# Shaping a minibinder for a Fis-like protein

The starting design is a helical minibinder of 91 residues that rests its first, second and fourth helices against a putative Fis-like DNA-binding protein from Gammaproteobacteria. All structures here are modeled, so every effect on binding is a prediction, not a measurement.

Target: MTNPSKDTETNNMTRRNATPLATHVRTAVMDYFEHLSDHENDELYTIVIREVEKPMLEVTLEQAGYNQSKAAKILGISRSTLRKKIAQYRIS

Starting design: SNNEEGEEGEDFRILERILNGPLIPKFAKRMLETGLERAKDKDPEGYEMLQSLLKALEENPEETPELFVTIIIALVRIRIKEKKKAEEEQQ

In silico complex, binder last:
């Protein structure tokens, strides 16, 4: 392991495509719902999270072999949070 | 008092992780399958829209990131319509 910092910056991120989908999602959602009131925006956030979060948890658990510590690491959340979300969405 | 707002996690932190990962096609397909099941008896327009998106996803896997956004918007629209309809029926 000789030069990890130099290799990481120049080679892995030269495409500038690291976050284009995330930016695209944010822009499209904000544009589509830009005419909603502040109240509707609060509900919109909850709805978006629910529509994405459940299938994401299900697929990630499958990929982790149903190991919750591994799944939590993949998702970037704590095990405590993952366990709460599993219960919330009644995922077996 | 403890204000552990970080415990709830970031609003789109999980979404951002998905959008940069290799599992997007599986997520997109699972989202469509779940949405189709829920729209089937309630929202014929939403059901048809989701079927078209599933077909597009299967035929154009390289366009999955853009389709993922469209799928999210479609599912949100369907859910909002369901909520409004249910509230009106409670009156």
């Amino acid at each position: 392991m000789t030069n990890p910092s130099k290799d990481t910056e120049t080679n892995n991120m030269t495409r500038r495509n690291a976050t284009p989908l995330a930016t695209h999602v944010r822009t499209a959602v904000m544009d589509y719902f830009e005419h909603l009131s502040d109240h509707e925006n609060d509900e919109l956030y909850t709805i978006v999270i629910r529509e994405v979060e459940k299938p994401m948890l299900e697929v990630t658990l499958e990929q982790a072999g149903y190991n919750q510590s591994k799944a939590a690491k993949i998702l970037g959340i704590s095990r405590s949070t993952l366990r709460k979300k599993i219960a919330q969405y009644r995922i077996s | 008092s403890n204000n552990e707002e970080g415990e709830e996690g970031e609003d789109f932190r999980i979404l951002e992780r998905i959008l940069n990962g290799p599992l997007i096609p599986k997520f997109a397909k699972r989202m469509l399958e779940t949405g189709l099941e829920r729209a089937k008896d309630k929202d014929p327009e939403g059901y048809e829209m989701l079927q078209s998106l599933l077909k597009a996803l299967e035929e154009n896997p390289e366009e999955t990131p853009e389709l993922f956004v469209t799928i999210i918007i479609a599912l949100v629209r369907i859910r909002i319509k369901e909520k409004k309809k249910a509230e009106e029926e409670q009156q």

Binder helices 1 and 2 meet over a hydrophobic patch that includes target Val52, Met56 and Val59, while helix 4 covers target Tyr32, Phe33 and Val48. At the rim, binder arginines form salt bridges with target Glu51, Glu58 and Glu62. Each candidate makes several swaps in the current lead, the best binder so far, so its outcome belongs to the combination.

## Helices 1 and 2 around target Met56

The first candidate combines Leu19Phe and Arg30Trp. Leu19 touches target Leu21 and Ala22, while Arg30 lies across target Pro55 and Val59 and pairs with Glu58 and Glu62. Predicted binding is reduced, and the starting design remains the current lead. The complex cannot be modeled reliably, so the loss of charge pairing is only a possible cause.

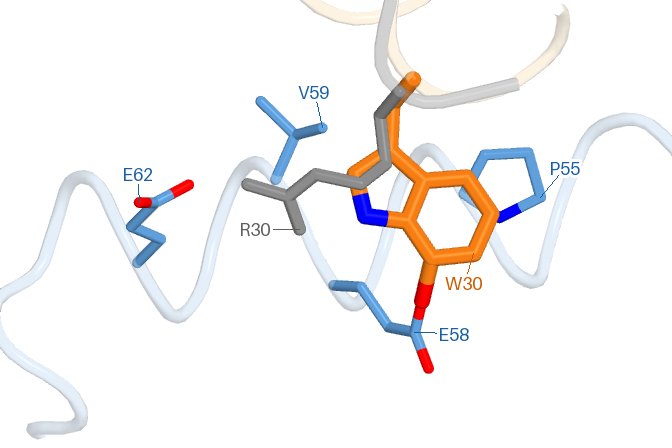
Arg30Trp near target Pro55, Glu58, Val59 and Glu62, with the old side chain gray, the new one orange and target residues blue. Each close-up shows one of several predicted models, with close polar atoms joined by dashes; the discussion ignores those that don't recur across predictions.

Next come Ile14Tyr and Phe27Val. Both original residues touch target Met56, with Ile14 also reaching target Ile77 and Phe27 target Val59. This candidate is superior by the score and becomes the current lead. Tyr14 hydrogen-bonds to target Glu53 and meets Leu75, Ile77 and Lys85, while Val27 adds target Pro55. The smaller valine may let helix 2 settle better, though either swap could be responsible.

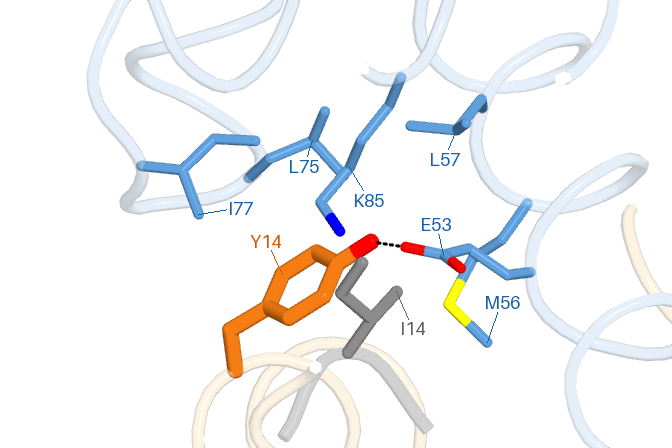
Ile14Tyr among target Glu53, Met56, Leu75, Ile77 and Lys85.

Phe12Tyr, Met31Leu and Arg77Trp span all three contacting helices. Phe12 rests on target Arg26, Tyr45 and Ile49, Met31 on target Pro55, and Arg77 grazes target Tyr32. The set is predicted to be deleterious. Tyr12 keeps only Ile49, Leu31 stays on Pro55, and Trp77 meets target Val29 and Tyr32. The binder shifts and its Leu19 leaves target Leu21 and Ala22, which may outweigh the gains.

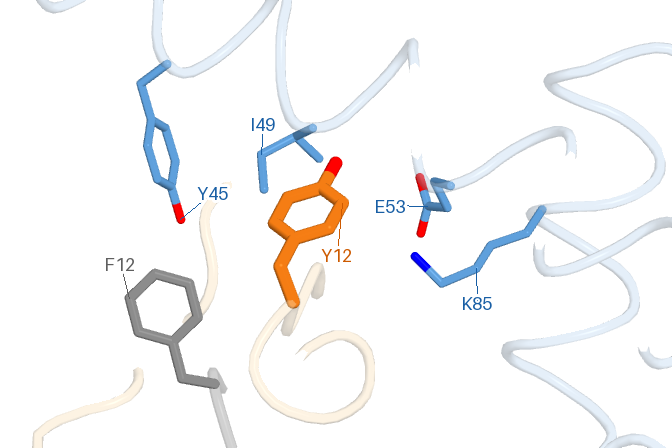
Phe12Tyr near target Tyr45 and Ile49, with the old binder laid onto the new pose.

Phe12Val shrinks that same phenylalanine, and Val27Tyr enlarges the valine on target Pro55, Met56 and Val59. The result is inferior by the score. Val12 only brushes target Tyr45, and Tyr27 trades Pro55 for a hydrogen bond to target Thr60, perhaps too little to repay the lost packing.

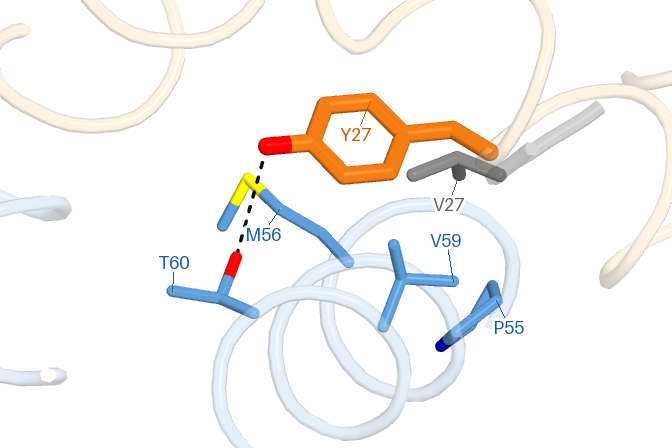
Val27Tyr beside target Pro55, Met56, Val59 and Thr60.

Asp11Phe replaces a residue with no stable partner, while Tyr14Ile removes the hydroxyl bonded to target Glu53. Predicted binding is improved, and both swaps are carried forward. In a shifted pose, Phe11 contacts target Phe33, Ile49, Val52, Glu53 and Met56. Ile14 retains the tyrosine's packing partners, and binder Glu10 gains a salt bridge to target Lys85. Burying a ring in place of an unengaged acid plausibly outweighs the missing hydrogen bond.

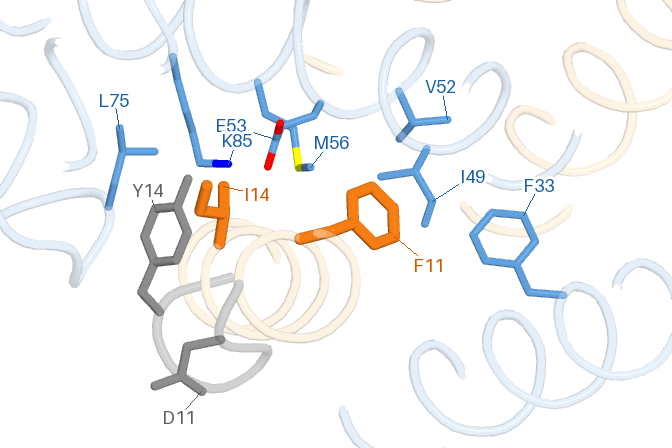
Tyr14Ile and Asp11Phe near target Ile49, Val52, Glu53 and Met56, with the old binder laid onto the new pose.

The following candidate carries Glu8Pro, Ile14Met and Val27Ile. Glu8 hydrogen-bonds to target Tyr45, Ile14 sits among target Glu53, Met56, Leu75, Ile77 and Lys85, and Val27 touches target Met56 and Val59. Predicted binding is essentially unchanged, so the current lead stays. Although the pose moves, Pro8 still touches Tyr45, Met14 keeps the same neighbors, and Ile27 adds target Pro55. Positions 14 and 27 appear to tolerate similar nonpolar side chains.

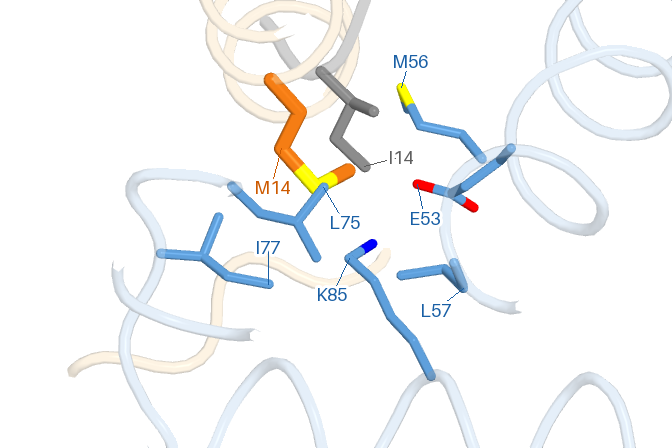
Ile14Met among target Glu53, Met56, Leu75, Ile77 and Lys85.

## Helix 4 and the edges of the interface

Arg38Asn, Ile73Ser and Val76Ile are tried together. Arg38 skims target Glu51, both helix 4 residues touch target Tyr32, and Val76 also reaches target Leu36 and Val48. The combination is predicted to be neutral and is not kept. Asn38 hydrogen-bonds to Glu51, and Ser73 and Ile76 preserve the old partners, which probably explains the tie.

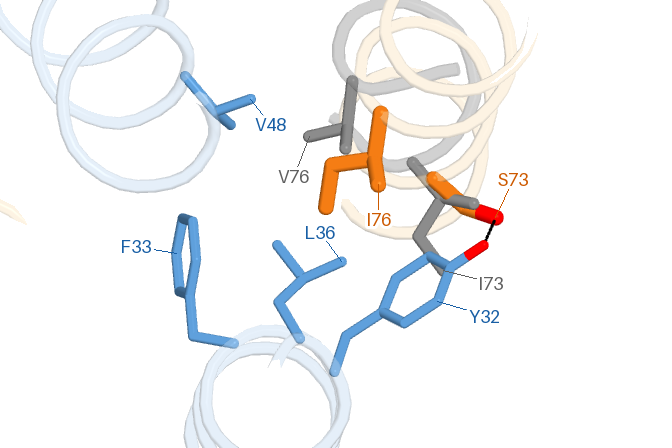
Val76Ile and Ile73Ser against target Tyr32, Phe33, Leu36 and Val48.

Another candidate makes Thr34Gln, Ile80Leu and Lys83Gln. Thr34 has no lasting contact, while Ile80 and Lys83 touch target Leu44. These swaps are predicted to be beneficial, and all enter the current lead. Gln34 hydrogen-bonds to target Glu58, Leu80 settles on target Phe33 and Ile47, and Gln83 makes only glancing contact. Farther off, binder Glu16 gains hydrogen bonds to the backbone of target Leu21 and Ala22, so part of the benefit may be indirect.

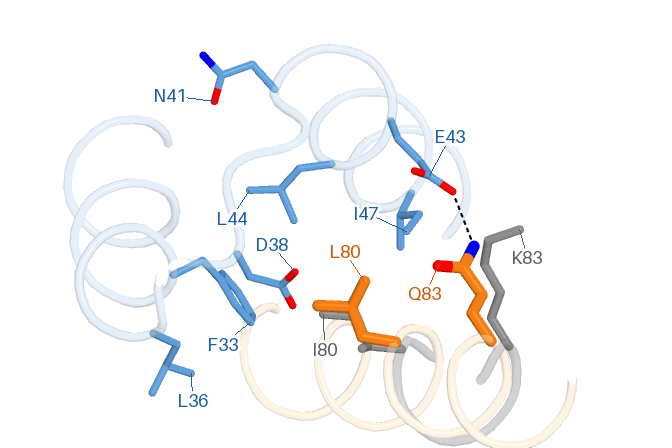
Ile80Leu and Lys83Gln near target Phe33, Glu43, Leu44 and Ile47.

Glu10Ile, Phe68Tyr and Arg77Lys alter, respectively, the salt bridge to target Lys85, a contact with target Val52, and the cover over target Tyr32 and Phe33. By the score, this candidate is inferior. Ile10 touches target Thr81 and Lys85, Tyr68 scarcely reaches Val52, and Lys77 adds a hydrogen bond to Tyr32. A hydroxyl at position 68 may suit its nonpolar surroundings poorly, and the missing salt bridge could contribute.

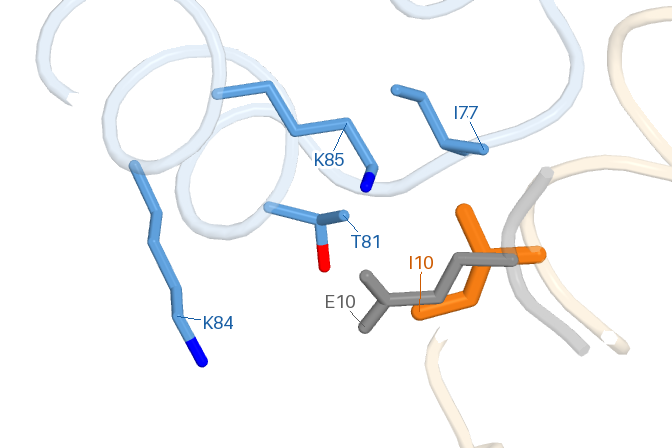
Glu10Ile near target Ile77, Thr81, Lys84 and Lys85.

## The hydrophobic center and its polar rim

Phe11Tyr adds a hydroxyl to the ring lying on target Val48, Ile49, Val52, Glu53 and Met56. Alongside it, Ile14Val shortens the side chain touching target Met56, Leu75, Ile77 and Lys85. Predicted binding is sharply reduced. Tyr11 contacts just target Tyr45 and Ile49, Val14 keeps only Met56, and binder Glu10 loses its salt bridge. The site probably disfavors a buried hydroxyl, and valine may be too short at position 14.

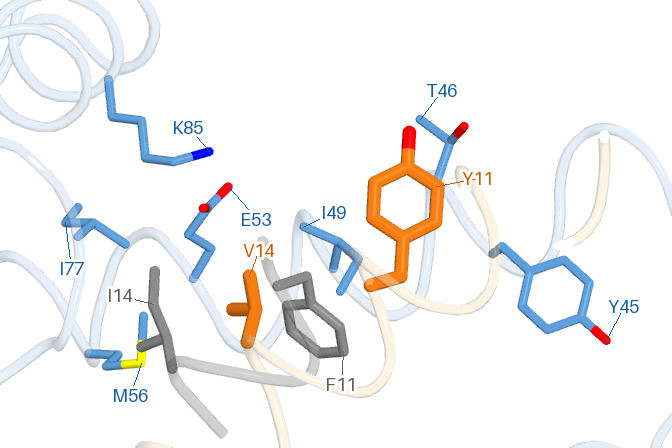
Phe11Tyr and Ile14Val near target Tyr45, Ile49, Met56 and Ile77.

Glu8Met and Leu80Met replace an acid now paired with target Arg26 and a leucine on target Phe33 and Ile47. The predicted effect is deleterious. Met8 lies against target Tyr45 and Ile49, Met80 loses Ile47, and binder Glu16 lets go of the target backbone. The new packing apparently does not cover these losses.

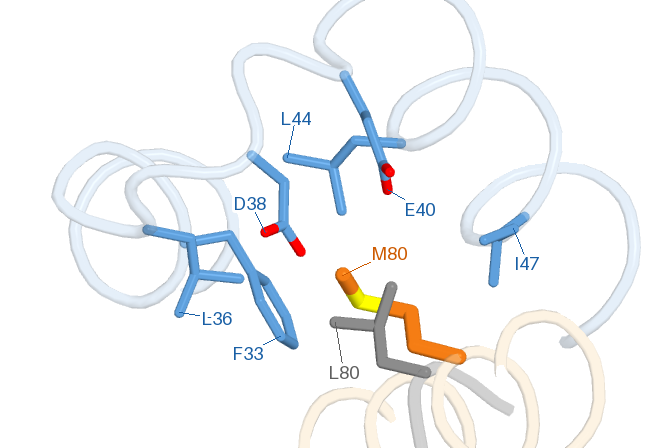
Leu80Met near target Phe33, Leu36, Leu44 and Ile47.

Ile18Phe and Val27Phe put rings at two positions touching target Met56, the second also contacting target Val59. The candidate is far inferior by the score. Both rings reach Met56, and Phe27 exchanges Val59 for target Val52 and Pro55. Meanwhile binder Phe11 loses Met56, and binder Glu10 and Ile14 no longer lie against target Lys85, suggesting that the extra bulk crowds helix 1.

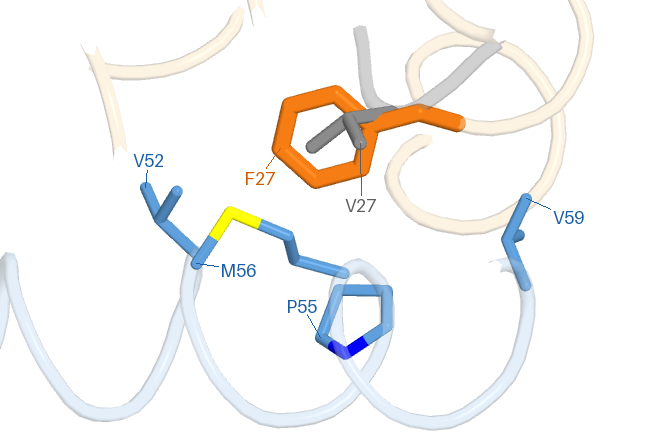
Val27Phe against target Val52, Pro55, Met56 and Val59.

Leu15Val comes with Arg30Leu. Leu15 touches target Ala22, Val25 and Met56, and Arg30 bridges to target Glu58 and Glu62. Predicted binding is greatly reduced. Val15 reaches only Met56, Leu30 packs locally but cannot pair with the acids, and binder Glu16 loses its bonds to the target backbone. Shorter reach and lost charge may both matter.

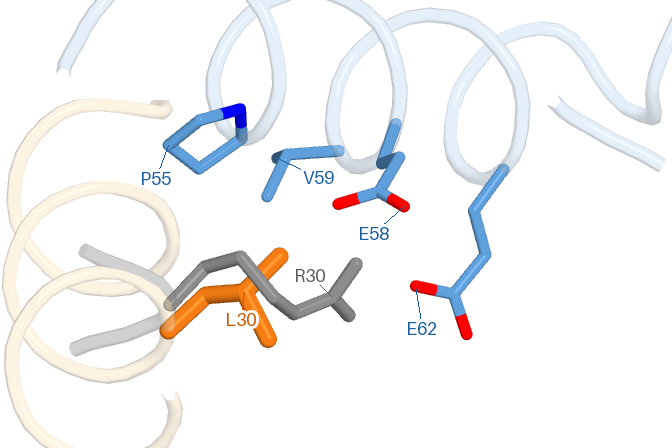
Arg30Leu beside target Pro55, Glu58, Val59 and Glu62.

Gln34Leu and Arg38Ala change the residues that hydrogen-bond to target Glu58 and pair with target Glu51. The pair is predicted to be about neutral, and the current lead stands. Leu34 finds target Pro55, while Ala38 has no regular partner. These polar links may be worth little, or the new packing may offset their loss.

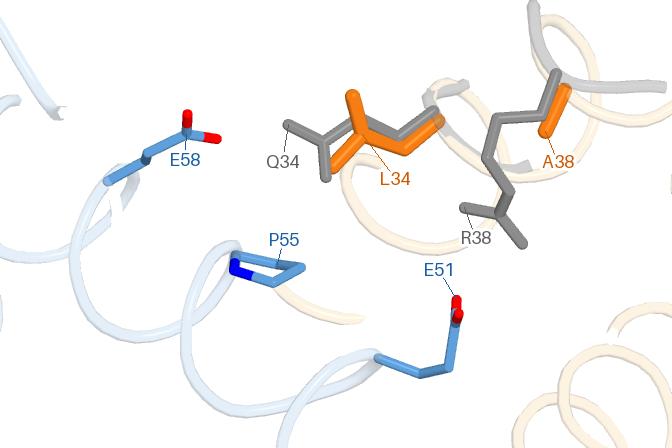
Gln34Leu and Arg38Ala near target Glu51, Pro55 and Glu58.

Ile14Tyr returns, this time with Glu16Arg. Ile14 contacts target Met56, Leu75, Ile77 and Lys85, while Glu16 rests by target Pro20 and bonds to the backbone of Leu21 and Ala22. Together they are predicted to be strongly deleterious. Tyr14 again hydrogen-bonds to target Glu53, but Arg16 hardly meets Ala22, and binder Glu10 parts from Lys85. An acid likely suits the exposed backbone amides at the start of this target helix better than arginine does. Tyrosine may also fit differently now that binder Phe11 is nearby.

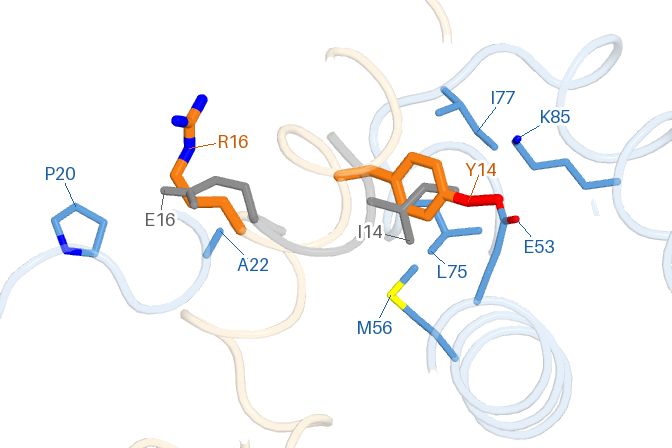
Ile14Tyr and Glu16Arg near target Pro20, Ala22, Glu53 and Lys85.

Glu8His and Val27Thr affect the salt bridge to target Arg26 and the packing on target Met56 and Val59. Here predicted binding is reduced. His8 touches target Tyr45 instead, and Thr27 keeps only Met56. Threonine resembles valine in shape, so its polarity is a plausible cost.

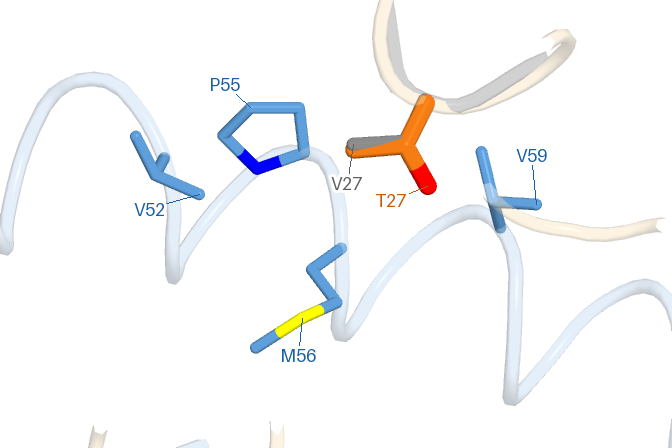
Val27Thr against target Val52, Pro55, Met56 and Val59.

Glu10Leu and Arg77Tyr replace the acid paired with target Lys85 and the arginine over target Tyr32 and Phe33. Predicted binding is about the same, and neither swap is kept. Leu10 lies against target Ile77 and Lys85, and Tyr77 retains Phe33. Nonpolar contact may stand in for the salt bridge.

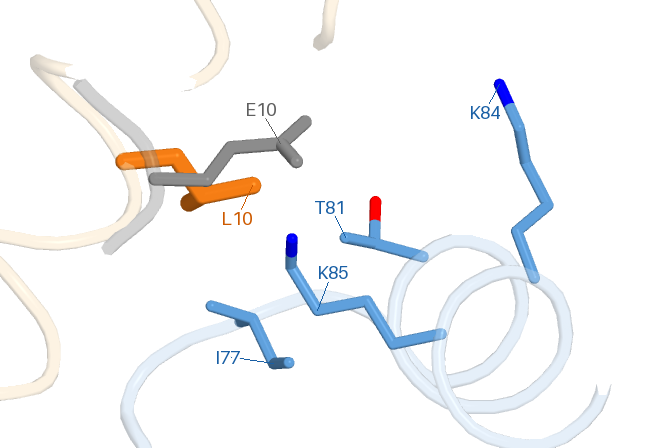
Glu10Leu near target Ile77, Thr81, Lys84 and Lys85.

## The whole interface

The best design in the series carries Asp11Phe, Phe27Val, Thr34Gln, Ile80Leu and Lys83Gln, with position 14 back at isoleucine. It is far superior to the start by the score, and its interface is modeled with confidence.

Final design: SNNEEGEEGEFFRILERILNGPLIPKVAKRMLEQGLERAKDKDPEGYEMLQSLLKALEENPEETPELFVTIIIALVRIRLKEQKKAEEEQQ

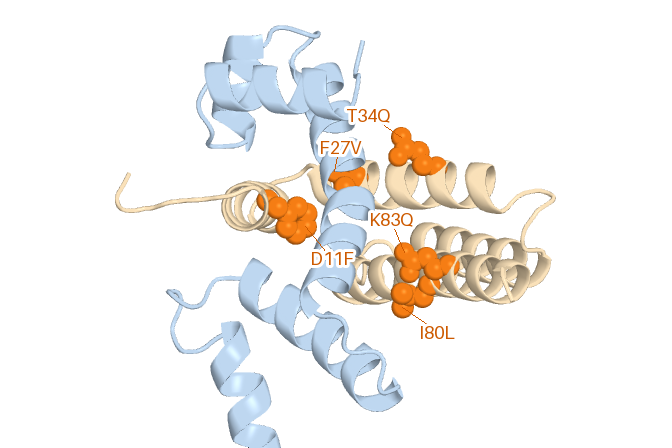
The final complex, with the target pale blue, the binder pale orange and side chains that differ from the start as orange spheres.

Although no swap is tested alone, the predictions favor a closely fitted nonpolar center around target Val52 and Met56. On the binder, that means phenylalanine at 11, isoleucine or methionine at 14, leucine at 15, isoleucine at 18, and valine or isoleucine at 27. Leucine at 80 extends the packing to target Phe33 and Ile47.

At the rim, they favor binder Glu16 against the target backbone, Arg30 between target Glu58 and Glu62, and, less clearly, Glu8 near target Arg26. Binder positions 10, 34, 38, 73, 76 and 77 appear more forgiving. The changes to avoid are those found in lower-ranked candidates: rings at 18 or 27, added hydroxyls at 11, 27 or 68, shorter side chains at 14 or 15, and replacement of Phe12, Glu16 or Arg30.